# Editing a minibinder against GrpE

A tyrosine stands at one end of a largely hydrophobic patch on GrpE, offering a binder both an aromatic ring to lean against and a hydroxyl to hydrogen-bond with. This GrpE came from unclassified Acidobacteriota, and its designed partner was an 81-residue helical minibinder. All structures here were modeled, so every effect on binding is a prediction, not a measurement.

The target sequence: MEKKPTPATDLEAAAPVHGEPVQGEPAAAEGPSAEEQMKKLEEEKKALFDQLLRRQADFENFRKRMEREQQEARQNAGAALVTALLPVLDAFERALAHPGADEEYRKGIELIYKQLYDALVREGLKPVTALGQTFDPFLHHAVERVETSDHNDQEVLAELQRGYTFRERLLRPALVRVAVAPAAPGAGAPRPGEEED

The starting binder: SDAEDDEAIERERGTPKYDALRLLAQMLRLVADHDSDPLIDVVLEGMARFGPSGERFVRRVARRYPRLRRRLERAKARVAR

Predicted structure:
Amino acid sequence: MEKKPTPATDLEAAAPVHGEPVQGEPAAAEGPSAEEQMKKLEEEKKALFDQLLRRQADFENFRKRMEREQQEARQNAGAALVTALLPVLDAFERALAHPGADEEYRKGIELIYKQLYDALVREGLKPVTALGQTFDPFLHHAVERVETSDHNDQEVLAELQRGYTFRERLLRPALVRVAVAPAAPGAGAPRPGEEED
Amino acid sequence: SDAEDDEAIERERGTPKYDALRLLAQMLRLVADHDSDPLIDVVLEGMARFGPSGERFVRRVARRYPRLRRRLERAKARVAR
Repeated sequence: MEKKPTPATDLEAAAPVHGEPVQGEPAAAEGPSAEEQMKKLEEEKKALFDQLLRRQADFENFRKRMEREQQEARQNAGAALVTALLPVLDAFERALAHPGADEEYRKGIELIYKQLYDALVREGLKPVTALGQTFDPFLHHAVERVETSDHNDQEVLAELQRGYTFRERLLRPALVRVAVAPAAPGAGAPRPGEEED
Repeated sequence: SDAEDDEAIERERGTPKYDALRLLAQMLRLVADHDSDPLIDVVLEGMARFGPSGERFVRRVARRYPRLRRRLERAKARVAR
């Protein structure tokens, strides 16, 4: 080690450098020993590695949250879009149920209707099951009631408009005609707690 | 303009709205070509409910079927009610 004898180098303090060198390595001039330096570096390495792991976990949690939020937004927008299409499905289904004389036109309508319907089903559209089922107020809306002994009480006799769900959400109920069992002779009023719909 | 409509339509490519409107435009061309008046109006009203995006698709079909422009305006009025 070389001492610098200049007016300005009086650095010093620092130094000290001091007129002493660091020749034959002075153990006392070392701050940490080699063993202490190794331990410090290992602690720093562990701290950085733990930081890295935490950032990876934070990123994965953020990514998963963003994917869920994006999916929910798509579902909401998709429902409004599909709801706007239901009148088109109804009209084309009626046209296909009452075919005209032009078979080539009917086949064209049928092909495009099926392409549209299949695309909507792929996105999560499902028809509500109605005909022959027991009336379900969560899926069906009864617009007509027919007293009859030929069917079970609350049986759906006819589907007047198809209902749909989209991704487990009801877009519209099926409009149905339901059976009502005839009242027994002499029975005037419903029993307490019995509800009609 | 037609060019502005085409650019706006292409900007929406790949969305579910674009896919639905593309299929509705195919339906509209088919029913317009066979002069099926009741189905024309139902498809136009469906497309008009998509707002400006649906109108652009109808205008593109109307290049071959010019009467659809007047019918679109009537359909928009019905949808707004």

In the starting model, the binder's helices 2 and 3 covered the patch, and S36, in the loop between them, hydrogen-bonded to that tyrosine, the target's Y105. Each step edited the best design so far, called the parent sequence, and was compared with it.

## Step 1: S36L

Adding S36L to the binder was predicted to weaken binding. Leucine could not replace the serine's hydrogen bond to target Y105, and the variant had no reliable bound arrangement. The loop may have needed a polar group here. The edit was dropped.

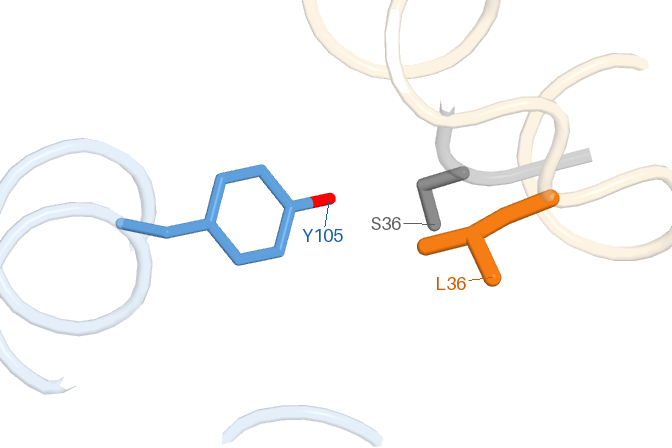
S36L laid onto the parent's pose beside target Y105, with the old side chain in gray, the new one in orange and the target in blue. Dashes in these pictures mark polar contacts in a single prediction; the description keeps to bonds found in a majority of the models.

## Step 2: Q26R

Predicted binding after Q26R remained comparable. On binder helix 2, the glutamine had only grazed target I112 and Q115, whereas arginine formed a hydrogen bond to Q115. Such bonds compete with water, which may explain the lack of gain. The parent sequence stayed unchanged.

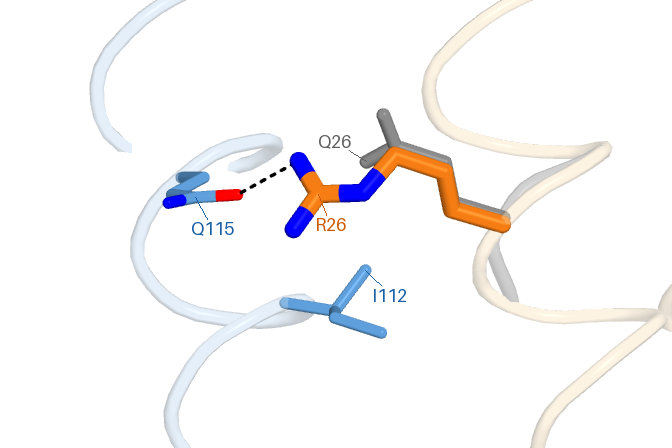
Q26R beside target I112 and Q115.

## Step 3: D6R and S36D

With D6R and S36D, the binder was expected to bind far more readily. Position 6, on helix 1, had no lasting target contact before or after. In the loop, aspartate kept the hydrogen bond to target Y105 and also nestled against that residue, while binder V31 lost its contact with target F92.

The closer fit at Y105 was a plausible cause, but neither edit was tested alone. Both entered the parent sequence.

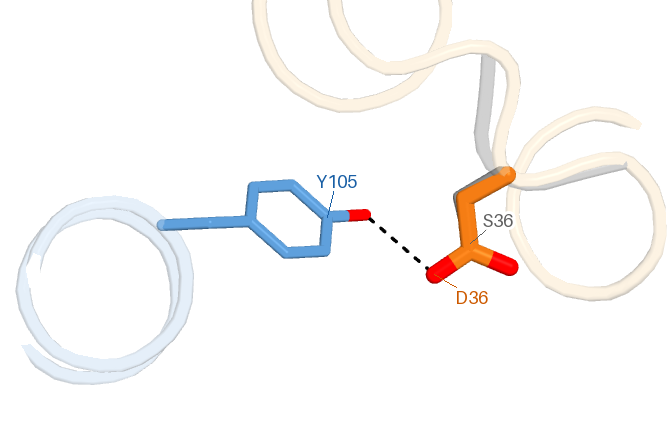
S36D beside target Y105.

## Step 4: M27I

M27I was evaluated next, and its predicted effect on binding was strongly unfavorable. From helix 2, the methionine had reached target F92, I112 and L116; with isoleucine, the binder could not be placed with confidence. Both are hydrophobic, but a shorter, branched side chain probably could not follow methionine's flexible path among those three residues. M27 stayed.

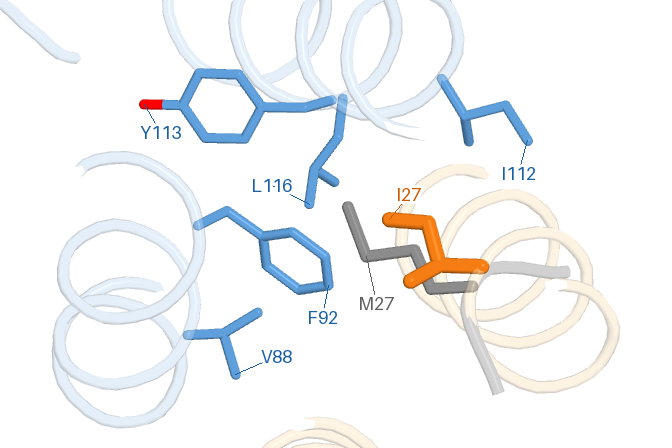
M27I among target V88, F92, I112, Y113 and L116.

## Step 5: P38E

Adding P38E was predicted to tighten binding. The proline, on helix 3, had made no consistent target contact, while glutamate brushed target R94. Elsewhere, binder P16 gained a contact with target E123. Attraction to the positive arginine may have helped, as may relief from proline's backbone constraints. P38E joined D6R and S36D in the parent sequence.

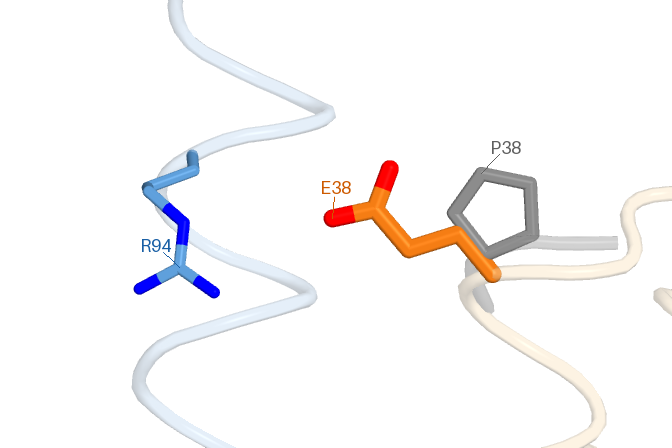
P38E beside target R94.

## Step 6: L39V

Modeled binding deteriorated sharply after L39V. The leucine on helix 3 had rested against target A91 and F92, and valine, one carbon smaller, held neither contact. Binder M27 also traded target L116 for I109, and binder V31 picked up target Y105. Valine seemed too short to fill the space, and the edit was discarded.

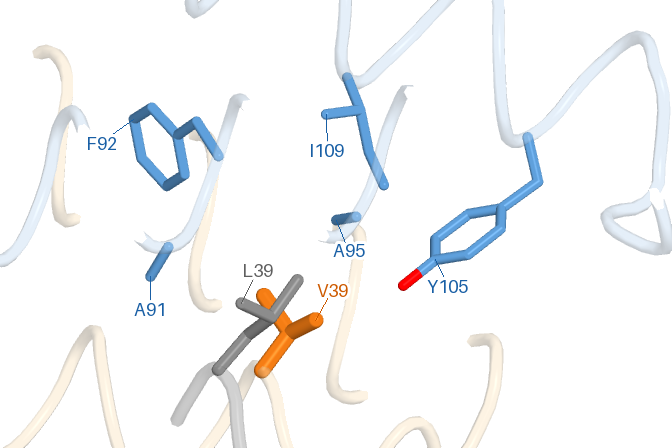
L39V with target A91, F92, A95, Y105 and I109.

## Step 7: R69A

Carrying R69A, the binder was expected to bind about as before. Neither arginine nor alanine at this helix 5 position engaged the target steadily, which fit the outcome. The parent sequence kept R69.

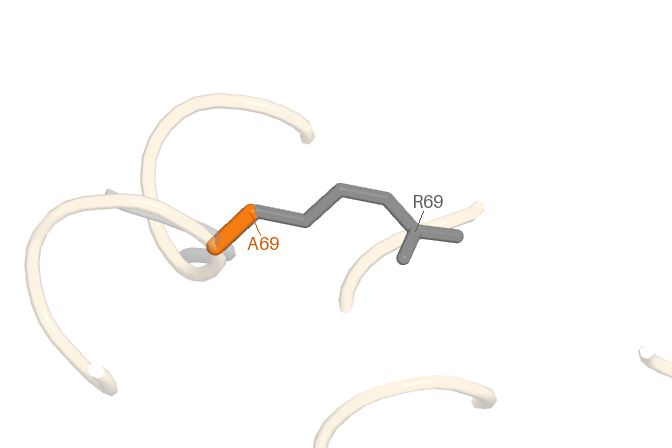
R69A, with no target residue near enough to draw.

## Step 8: D36L and L39A

For D36L with L39A, the binding prediction was strongly unfavorable. Binder D36 had hydrogen-bonded to target Y105, and L39 had covered target A91 and F92. No dependable complex emerged for the variant. Leucine at 36 and a smaller residue at 39 had each fared poorly before, so either could have contributed. Neither was kept.

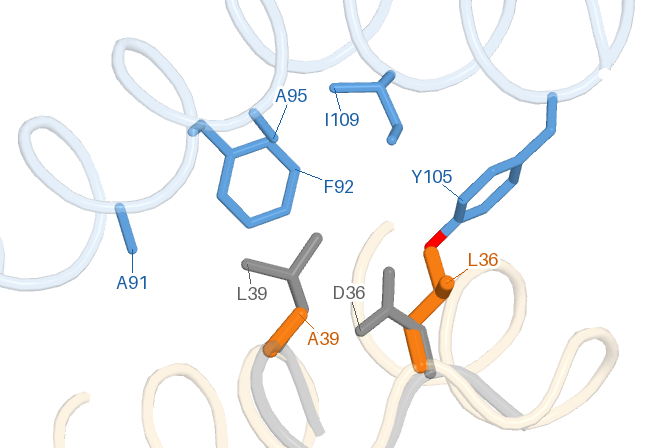
D36L and L39A laid onto the parent's pose, with target A91, F92, A95, Y105 and I109.

## Step 9: Q26R and H34D

Adding Q26R and H34D was predicted to make binding much weaker. Arginine again hydrogen-bonded to target Q115, and aspartate at 34, on helix 2, lay against target Y105 as histidine had. The contacts alone did not explain the loss.

Q26R had been neutral in an earlier parent sequence, so suspicion fell on H34D, though it was not isolated. It removed a ring and put a negative charge near target D102. Both edits were dropped.

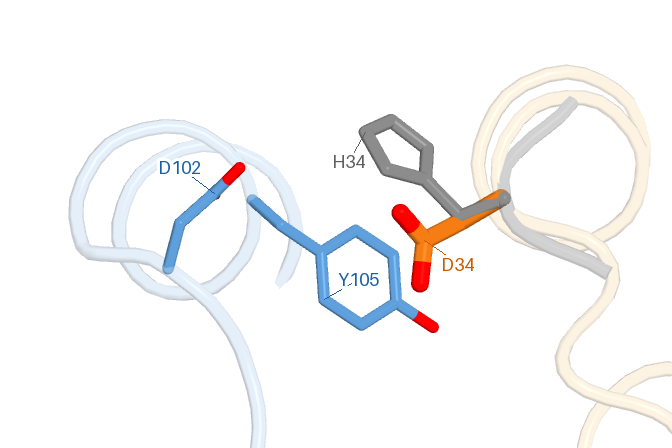
H34D beside target D102 and Y105.

## Step 10: D36V and V42F

Computed binding fell steeply after D36V and V42F, and the binder's placement became uncertain. Valine at 36 could not supply the side-chain hydrogen bond to target Y105. On helix 3, V42 had fitted against target V88 and A91, where phenylalanine may have been too bulky. The effects could not be separated, and the parent sequence stood.

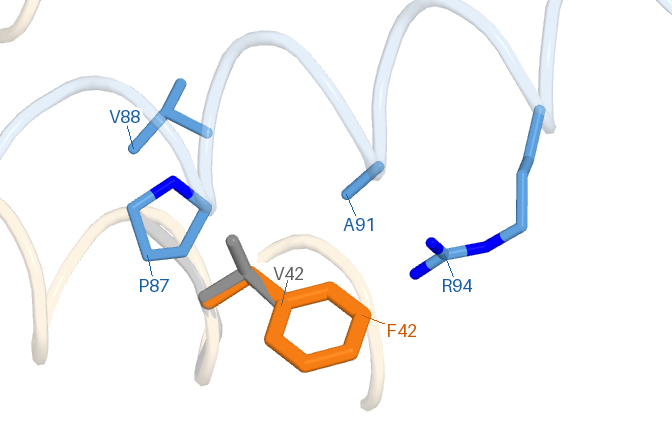
V42F laid onto the parent's pose, with target P87, V88, A91 and R94.

## Step 11: D19T

With D19T, the binder was predicted to bind much as it had. The aspartate on helix 2 had no stable target contact, and threonine only skimmed target A119, apparently too lightly to matter. The edit was not carried forward.

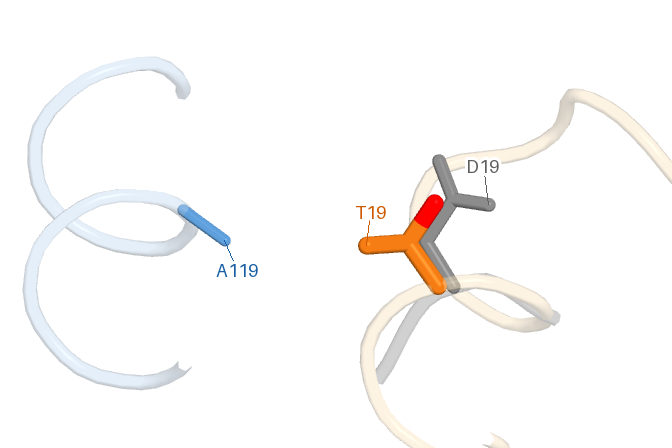
D19T beside target A119.

## Step 12: L30N

The computed verdict on L30N was strongly unfavorable for binding. From helix 2, leucine had spanned target Y105, G108, I109 and I112. Asparagine retained only I112, and a new contact between binder L39 and target A95 did not compensate. Glycine leaves room on a helix surface, and leucine probably filled that nonpolar hollow better than a small polar amide could. L30 stayed.

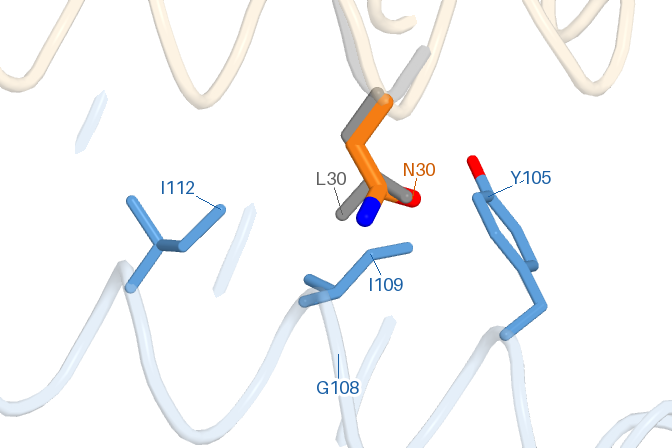
L30N among target Y105, G108, I109 and I112.

## Step 13: H34L

Adding H34L was expected to weaken binding greatly. The binder's histidine had leaned on target Y105, and the leucine variant gave no trustworthy docked structure. Taken with the aspartate variant, this suggested that histidine's flat, polar ring suited the tyrosine better than either a greasy or an acidic side chain. The parent sequence retained H34.

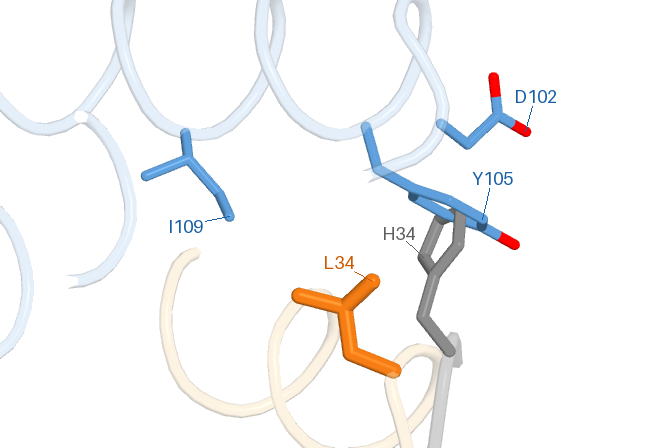
H34L with target D102, Y105 and I109.

## Step 14: D36Y

Predicted binding deteriorated badly after D36Y. The loop aspartate had both touched and hydrogen-bonded to target Y105, whereas the variant found no convincing position on the target. Tyrosine can form hydrogen bonds too, so size probably mattered alongside polarity: serine and aspartate are both compact. The edit was rejected.

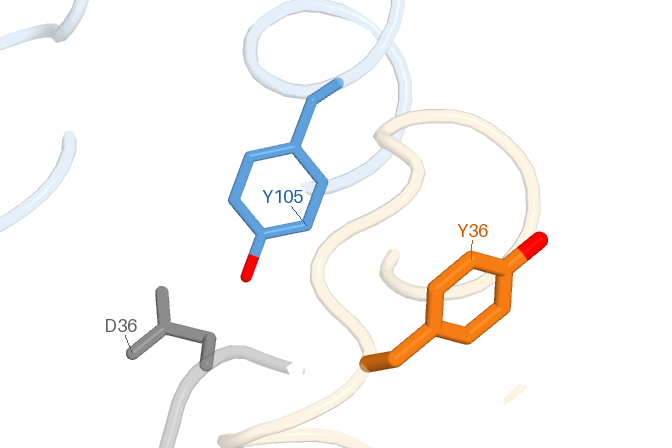
D36Y laid onto the parent's pose beside target Y105.

## Step 15: A20L and L24K

With A20L and L24K, the binder was predicted to bind far less readily. On helix 2, A20 had lightly touched target L85 and L24 had sat against it. The variant's bound model was too uncertain to assign contacts. Leucine may have crowded position 20, or lysine may have buried a charge against a hydrophobic surface. Neither edit was kept.

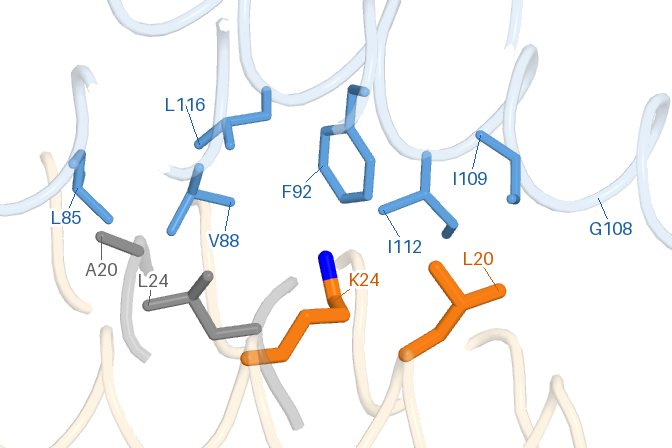
A20L and L24K with target L85, V88, F92, G108, I109, I112 and L116.

## What this target wants from a binder

The best design carried D6R, S36D and P38E. It was predicted to bind far better than the starting design, and its interface was modeled with confidence.

The final binder: SDAEDREAIERERGTPKYDALRLLAQMLRLVADHDDDELIDVVLEGMARFGPSGERFVRRVARRYPRLRRRLERAKARVAR

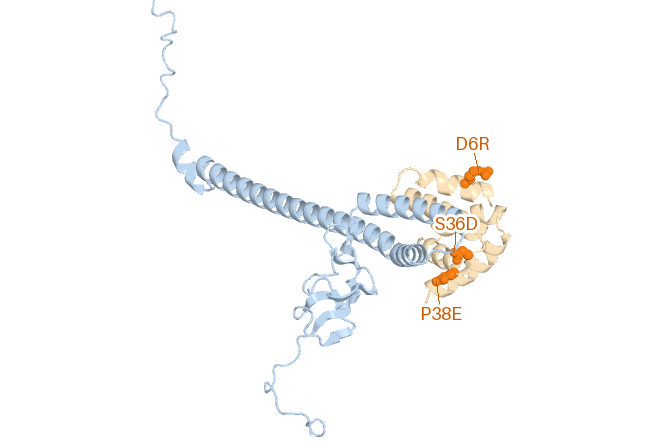
The final complex, with the target in pale blue, the binder in pale orange and the side chains changed from the start as orange spheres.

The predictions favored a closely fitted hydrophobic center on the binder: flexible M27 against target F92, I112 and L116, L30 over target G108 and its neighbors, and L39 reaching target A91 and F92. Binder L24 and V42 extended this surface but were edited only in pairs. L23, V43, R49 and F50 also contacted the target and went untested.

Around target Y105, the models preferred histidine at binder position 34 and a small hydrogen-bonding residue at 36, with aspartate, introduced alongside D6R, in the best design. They also favored glutamate over proline at 38, near target R94.

The changes to avoid, by these predictions, were shorter or polar side chains in the hydrophobic center, greasy or bulky ones at 36, and loss of the ring at 34. An extra hydrogen bond from 26 or a light touch from 19 brought no clear predicted gain.